# Antibody substitutions against the Pdcd4 MI domain

The target is the MI domain of rat programmed cell death protein 4 (Pdcd4).

Target sequence: HLVKEIDMLLKEYLLSGDMSEAEHCLKELEVPHFHHELVYEAIVMVLESTGESAFKMMLDLLKSLWKSSTITIDQMKRGYERIYNEIPDINLDVPHSYSVLERFVEECFQAGIISKQLRDLCPS

Starting antibody Fv: VH: QVQLQQWGAGLLKPSETLSLTCAVYGGSFSDYFWSWIRQPPGKGLEWIGEIYSGGGTYYNPSLKSRVTMSVDTSKNQFSLKVSSVTAADTAVYFCARGIDGGPAMAVWGKGTTVTVSS VL: QSVLTQPPSASGTPGQRVSISCSGSSSNIGFSAVWWYQQLPGTAPKLLIFDNNKRPSGVPDRFSGSKSGTSASLAISGLRSEDEADYYCAAFESNTISTVFGTGTKVTVL

Modelled complex:
């Protein structure tokens, strides 16, 4: 299933640091209509991680996918809104997830990959 | 209509710092990418970099060590500094605003000629 | 540094179709959308095509873009004297998280 393919792609990226390979794998899936799932999964992995490495790597990946027009503004919005809706449940299992999300969202806004409105909707 | 007005010193000596400013009139400053592009005489376009209104920067890797961009949201302005200039920095410098929701450069300034003397 | 390669010139007579190629690599055109800019003599560039094949408002439909593999193309059908200009492609380079321009093509109308 496509969710499993995206999960594997992102996990391999976090292990290798090879952004070009991750981007190549995403292109080969040929599912541009499903890229909002990658946004969601990437953020979940940031929230579940215990270090700065995943944070920075996923920020760079989302910047590249946005700047290349691989992820549309609507797909970014859909991914973040899903995270915003699910953060209370995520927080039950991942302490400090609200603060990590707030910081990640702020850096995404500064990088220009999400709107001010979408940043301002982030739960606290 | 959105218009970009740009200004700055046009004649520099080697090793000086180039400083240019661009202001937006008749349109929004927030939520856009703001770019600098240059064109040496008789040559093609070279992207210098861009800054989002939120402050994040993206630079041409060949220029990154010498380039700084900044925004001043209170004045609806953004600026470019290029340090340690040489004759190779002689060019027309353009500022540009991205399209809504993307980085494509849709609105351009008229250009500022910068000459670095020998 | 990545660079997108274009022919230095192209020409045609009024009414003809002229195509301009733009060659890149897997890390730029092979992955990124492509943009095209028109620069009339003595003026700033103007966005002509964005996201491979979309035209901004005011750009005539005789301008069209396409992309395949690591290459892109701009076509001008029904060539007119006012199309005499320099044309630049652009794309995003993922290795450096930066925009790259093509080398430029001067179109001459004969």
């Amino acid at each position: 299933h496509l969710v499993k393919e995206i999960d594997m792609l992102l996990k391999e990226y976090l292990l290798s640091g090879d952004m070009s390979e991750a981007e190549h794998c995403l292109k080969e899936l040929e599912v541009p209509h499903f890229h909002h799932e990658l946004v969601y999964e990437a953020i979940v992995m940031v929230l579940e991680s215990t270090g700065e490495s995943a944070f920075k790597m996923m920020l760079d990946l989302l910047k590249s996918l946005w700047k290349s027009s691989t992820i549309t503004i609507d797909q970014m919005k859909r991914g973040y809104e899903r995270i915003y809706n699910e953060i209370p449940d995520i927080n039950l299992d991942v302490p400090h997830s609200y603060s990590v999300l707030e910081r990640f969202v702020e850096e995404c806004f500064q990088a220009g990959i999400i709107s001010k409105q979408l940043r301002d909707l982030c739960p606290s | 209509q959105v218009q970009l007005q740009q200004w700055g010193a046009g004649l520099l000596k080697p090793s000086e710092t180039l400083s240019l400013t661009c202001a937006v009139y008749g349109g929004s400053f927030s939520d856009y990418f703001w770019s600098w592009i240059r064109q040496p005489p008789g040559k093609g376009l070279e992207w210098i970099g861009e800054i989002y209104s939120g402050g994040g920067t993206y630079y041409n890797p060949s220029l990154k060590s010498r380039v700084t961009m900044s925004v001043d949201t209170s004045k609806n302005q953004f600026s470019l500094k290029v340090s340690s200039v040489t004759a190779a920095d002689t060019a027309v410098y353009f500022c540009a605003r991205g399209i809504d929701g993307g980085p494509a450069m849709a609105v351009w300034g008229k250009g500022t000629t910068v000459t670095v003397s020998s | 540094q990545s660079v997108l390669t274009q022919p230095p010139s192209a020409s045609g007579t009024p009414g003809q179709r002229v195509s301009i190629s733009c060659s890149g690599s897997s890390s730029n055109i092979g992955f990124s959308a492509v943009w095209w800019y028109q620069q009339l003599p003595g003026t700033a560039p103007k966005l002509l095509i964005f996201d491979n094949n979309k035209r901004p408002s005011g750009v005539p439909d005789r301008f069209s873009g396409s992309k395949s593999g690591t290459s892109a193309s701009l076509a001008i059908s029904g060539l007119r004297s006012e199309d005499e200009a320099d044309y630049y492609c652009a794309a995003f380079e993922s290795n450096t998280i930066s925009t790259v321009f093509g080398t430029g093509t001067k179109v001459t109308v004969l």

All structures and binding outcomes here are computed predictions, not measurements.

## The light-chain loops and H:Gly56

Problem 1. Antibody residues are numbered sequentially along the heavy (H:) and light (L:) chains, and target residues have no prefix. What does changing L:Phe31 to Arg in CDR-L1 do?

Solution. Predicted binding is reduced, so the starting design remains the current lead. Phenylalanine rests against Glu23, Leu65, Ser68 and Thr70, whereas arginine forms a salt bridge with Glu23 and a hydrogen bond with Ser20. L:Ser94 also loses its bond to Glu23. The new polar contacts apparently cannot replace the ring's packing.

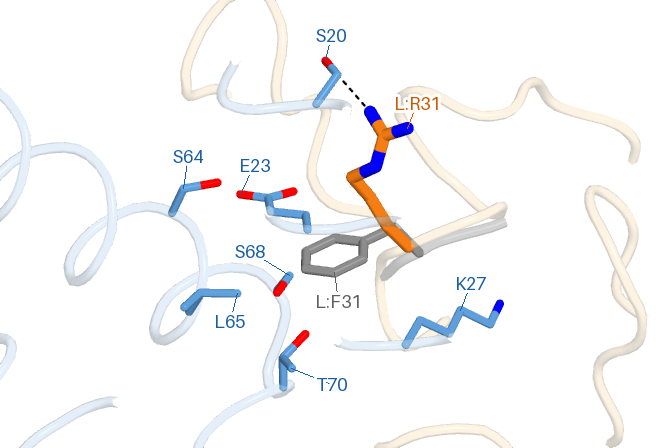
L:Phe31 to Arg near Ser20, Glu23 and Ser68, with the old side chain gray, the new one orange and target residues blue. These views use one predicted model apiece and draw its polar contacts as dashes; the text goes by what most predictions agree on, which may be fewer bonds.

Problem 2. How does L:Ile97 to Val in CDR-L3 fare?

Solution. It reduces predicted binding. Isoleucine reaches Met19 and Asp60, while valine, one carbon smaller, keeps no consistent contact, suggesting that reach matters here.

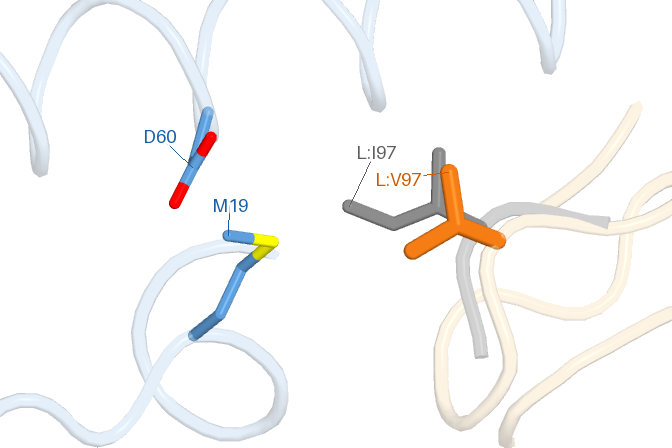
L:Ile97 to Val, with Met19 and Asp60.

Problem 3. What if H:Gly56 to Ser in CDR-H2 accompanies L:Phe31 to Val?

Solution. Together they reduce predicted binding. Serine loses glycine's backbone hydrogen bond with Gln110. Valine lies against Glu23 and His24 and bonds to Lys27 through its backbone, but gives up Leu65, Ser68 and Thr70. Either substitution could be responsible.

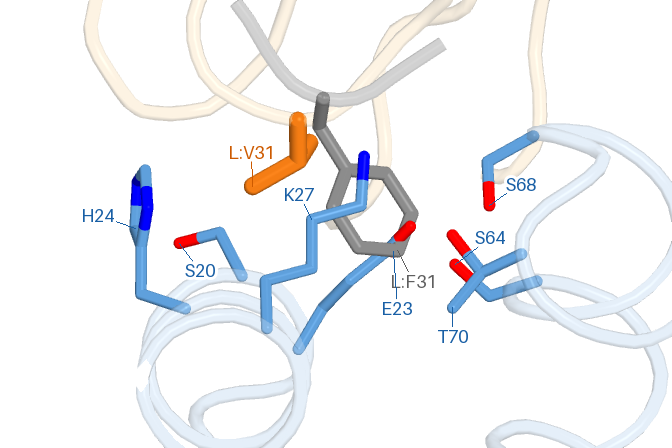
L:Phe31 to Val, with Glu23, His24 and Lys27.

## Around the target's Lys67

Problem 4. What follows from H:Glu50 to Ser in CDR-H2?

Solution. Predicted binding is greatly reduced. Glutamate forms a salt bridge with Lys67, which a short, neutral serine cannot do. That loss is the likely cause, although the variant cannot be placed reliably on the target.

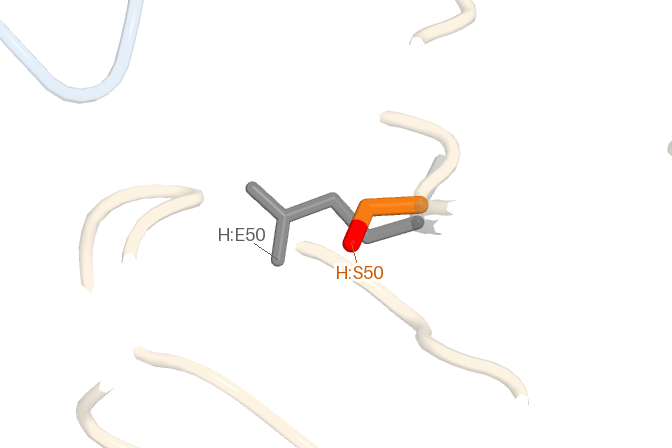
H:Glu50 to Ser, with the old binder overlaid on the new pose and no target residue near enough to draw.

Problem 5. This step pairs L:Phe92 to Gln with L:Ser94 to Asn in CDR-L3. What is the effect?

Solution. The pair sharply reduces predicted binding. In the current lead, the ring lies along Ser64, Lys67 and Ser68, and the serine hydrogen-bonds to Glu23. Losing aromatic packing is a plausible cost, but the new binding geometry is uncertain and neither substitution is tested alone.

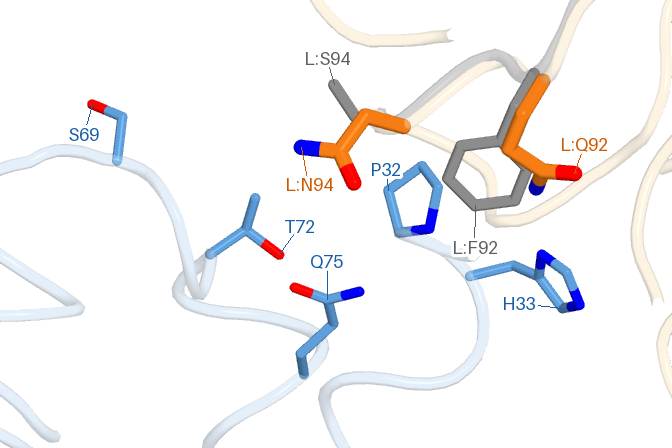
L:Phe92 to Gln and L:Ser94 to Asn, with the old binder overlaid on the new pose near Pro32, His33 and Ser69.

Problem 6. What does H:Phe33 to Tyr in CDR-H1 change?

Solution. Predicted binding is improved, and this variant becomes the current lead. Phenylalanine contacts only Gly112. Tyrosine keeps that contact, meets Lys67, and hydrogen-bonds to Trp66 and the backbones of Ala111 and Gly112. The added hydroxyl seems to satisfy polar groups while the ring goes on packing.

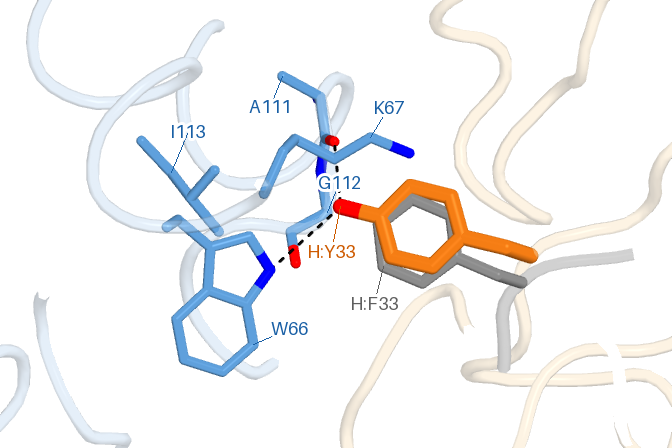
H:Phe33 to Tyr, with Trp66, Lys67, Ala111 and Gly112.

## The loops facing Ala111 and Glu23

Problem 7. How does the design respond to H:Tyr33 to Ile with H:Tyr52 to Asn?

Solution. Predicted binding is reduced by a wide margin. The step removes the hydrogen-bonding group of H:Tyr33 and the CDR-H2 ring that covers Ala111 and Gly112. Both may matter, but no dependable pose emerges to show what replaces them.

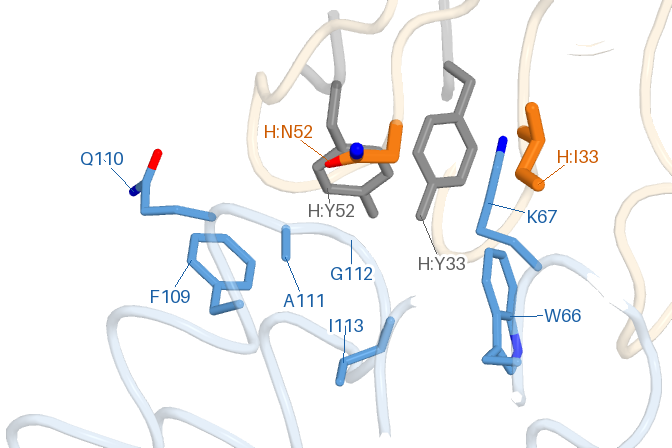
H:Tyr33 to Ile and H:Tyr52 to Asn, with Trp66, Ala111 and Gly112.

Problem 8. What about H:Gly55 to Gln in CDR-H2?

Solution. This greatly reduces predicted binding. Glycine only grazes Gln110 and the variant's placement is uncertain, so contacts do not explain the result. The loop may need glycine's backbone freedom.

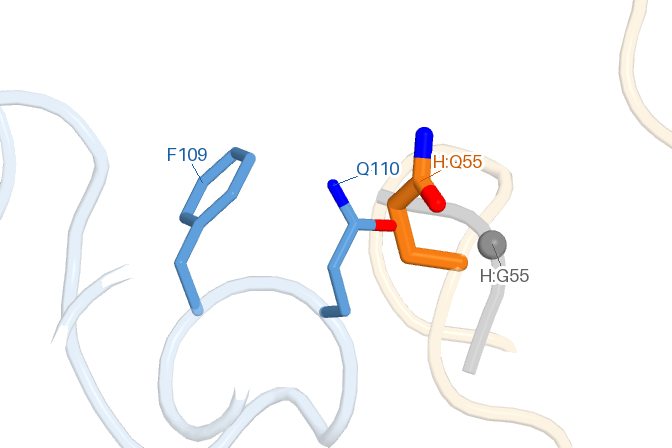
H:Gly55 to Gln, with Phe109 and Gln110.

Problem 9. What happens with L:Phe31 to Lys?

Solution. Predicted binding is reduced. Like arginine, lysine bonds to Ser20 and pairs with Glu23 while abandoning Leu65, Ser68 and Thr70, and L:Ser94 again loses its hydrogen bond. Broad packing appears to be worth more here than a complementary charge.

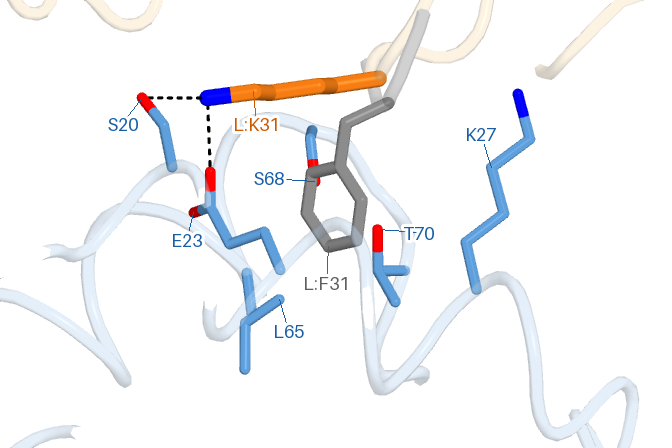
L:Phe31 to Lys, with Ser20, Glu23, Leu65 and Ser68.

Problem 10. How does H:Tyr58 to Lys in CDR-H2 compare with the current lead?

Solution. Its predicted binding is much reduced. Tyrosine lies against Lys63, Lys67 and Ala111 and hydrogen-bonds to the Ala111 backbone. Lysine removes the ring and could be repelled by the target's lysines, though there is no trustworthy pose to confirm this.

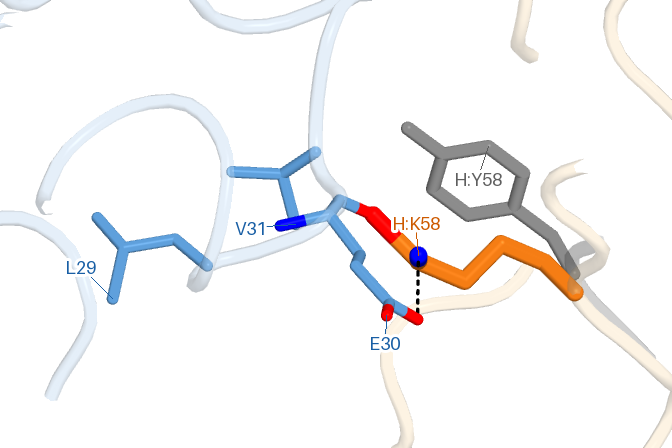
H:Tyr58 to Lys, with the old binder overlaid on the new pose near Leu29, Glu30 and Val31.

Problem 11. What results from H:Tyr52 to Phe together with L:Ser32 to Thr in CDR-L1?

Solution. The pair improves predicted binding, and both join H:Tyr33 in the current lead. Phenylalanine still covers Ala111 and Gly112, so this hydroxyl looks dispensable. Threonine touches Ser68 more lightly than serine does, while neighbouring L:Phe31 gains contact with Lys27. These small shifts do not reveal which substitution helps.

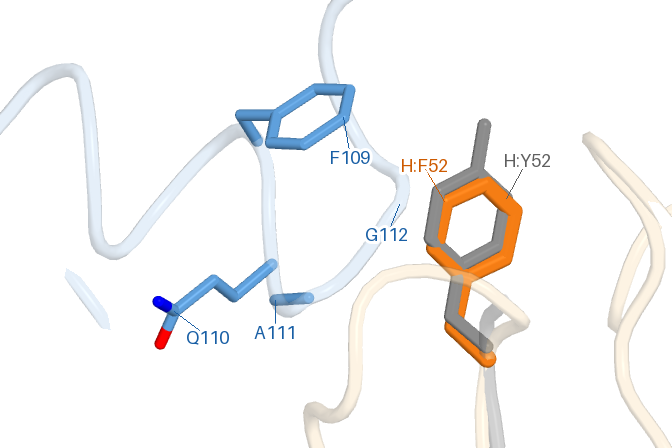
H:Tyr52 to Phe, with Gln110, Ala111 and Gly112.

## Near Gln110 and Ser20

Problem 12. What is the effect of H:Gly56 to Asn?

Solution. Predicted binding is greatly reduced. Asparagine keeps the backbone bond with Gln110 and adds packing against Gln110 and Ala111. However, H:Tyr58 loses its packing with Lys67 and Ala111, L:Phe31 leaves Lys27, and the antibody's own L:Lys67 comes near the like-charged Lys27. A side chain here may disturb the wider fit.

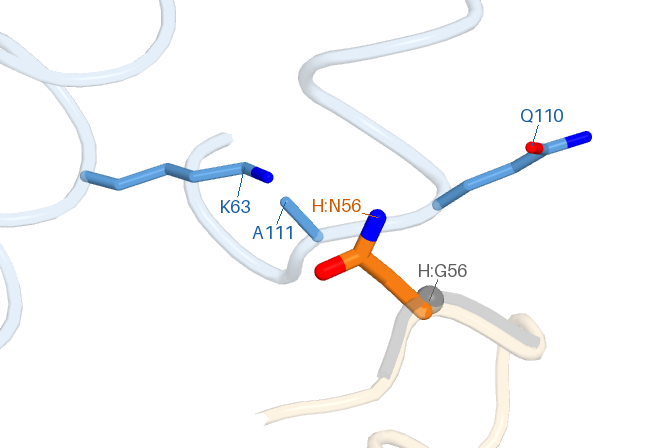
H:Gly56 to Asn, with Lys63, Gln110 and Ala111.

Problem 13. In the same loop, how does H:Gly54 to Ser fare?

Solution. It reduces predicted binding. Glycine only brushes Gln110, whereas serine contacts Phe109 and hydrogen-bonds to the backbones of both residues. H:Tyr58 loses its packing against Ala111, so the new bonds may come at the cost of how the loop sits.

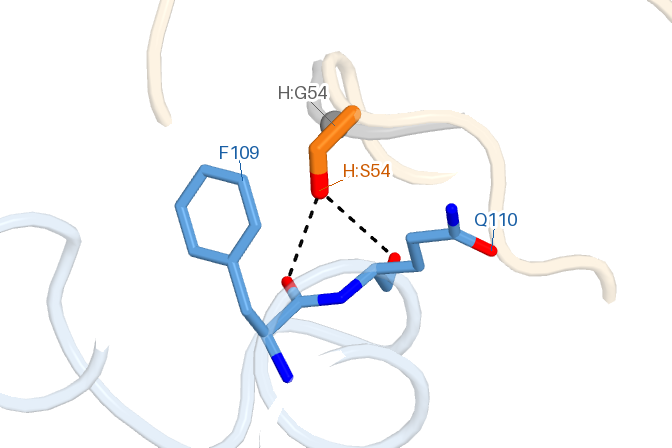
H:Gly54 to Ser, with Phe109 and Gln110.

Problem 14. What does L:Asn95 to Asp in CDR-L3 do?

Solution. Predicted binding is reduced. Asparagine makes only glancing contact with Met19 and Ser20 in the current lead. Aspartate hydrogen-bonds to Ser20 but brings its negative charge close to Asp18, and repulsion probably outweighs the bond.

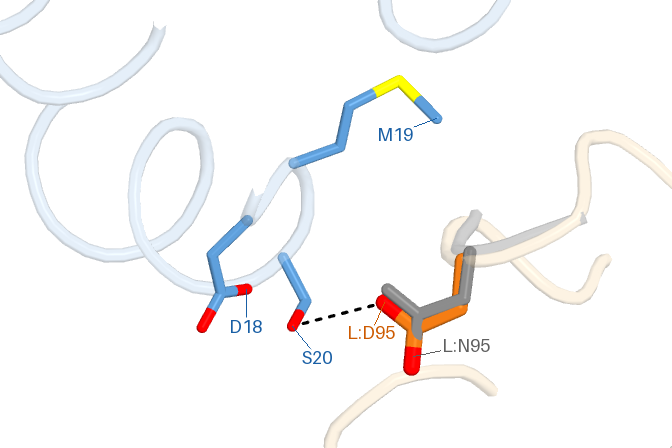
L:Asn95 to Asp, with Asp18, Met19 and Ser20.

Problem 15. What follows from H:Gly55 to Asp?

Solution. The substitution strongly reduces predicted binding. Aspartate, like glycine, hardly meets Gln110, but the backbone bond to that residue moves from H:Gly56 to H:Ser53. Since neutral glutamine is also costly here, altered loop shape is a likelier explanation than charge alone.

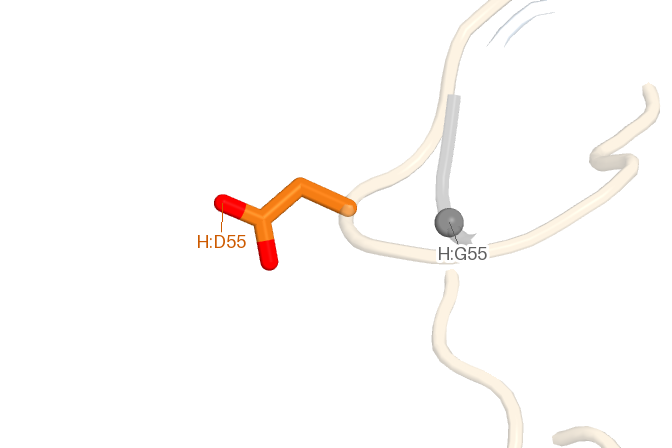
H:Gly55 to Asp, with the old binder overlaid on the new pose and no target residue within drawing range.

Problem 16. How does the design respond to L:Ser94 to Val?

Solution. Predicted binding is slightly improved, and valine is kept. It trades serine's hydrogen bond to Glu23 for packing against Met19, Ser20 and Glu23, plus a bond from its backbone to Ser64. Nearby, L:Asn95 bonds to the Ser20 backbone and L:Ile97 reaches Ser64, suggesting a somewhat closer fit for the loop.

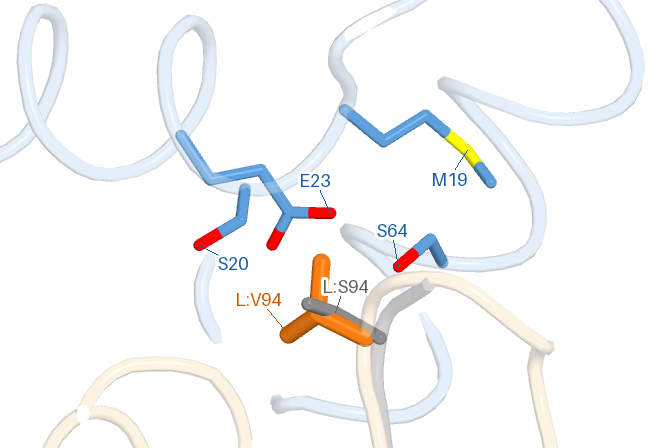
L:Ser94 to Val, with Met19, Ser20, Glu23 and Ser64.

## The whole interface

The best design of the series combines H:Phe33 to Tyr, H:Tyr52 to Phe, L:Ser32 to Thr and L:Ser94 to Val. Its predicted binding is greatly improved over the start, and its interface is modelled with confidence.

Final design: VH: QVQLQQWGAGLLKPSETLSLTCAVYGGSFSDYYWSWIRQPPGKGLEWIGEIFSGGGTYYNPSLKSRVTMSVDTSKNQFSLKVSSVTAADTAVYFCARGIDGGPAMAVWGKGTTVTVSS VL: QSVLTQPPSASGTPGQRVSISCSGSSSNIGFTAVWWYQQLPGTAPKLLIFDNNKRPSGVPDRFSGSKSGTSASLAISGLRSEDEADYYCAAFEVNTISTVFGTGTKVTVL

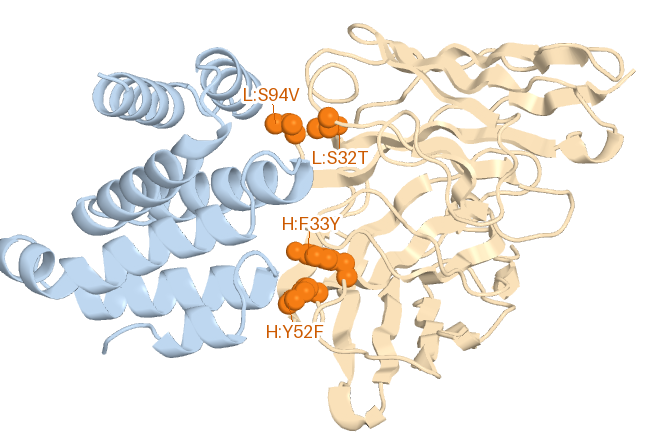
The final complex, with the target pale blue, the binder pale orange and side chains that differ from the start as orange spheres.

On the heavy chain, the predictions favor aromatic rings around Ala111 and Gly112: H:Tyr33 and H:Tyr58, which hydrogen-bond to the target's backbone, and H:Phe52 for packing. They also favor an acidic H:Glu50 opposite Lys67 and the compact run of H:Gly54, H:Gly55 and H:Gly56.

On the light chain, they favor nonpolar packing against the target's helices, with a ring at L:Phe31, the reach of L:Ile97 and, modestly, L:Val94. Support for L:Phe92 and L:Thr32, as for H:Phe52, comes only from paired substitutions.

The predictions argue against replacing L:Phe31 or H:Tyr58 with a positive charge, placing an acid beside Asp18, or giving side chains to those CDR-H2 glycines, even when new hydrogen bonds form.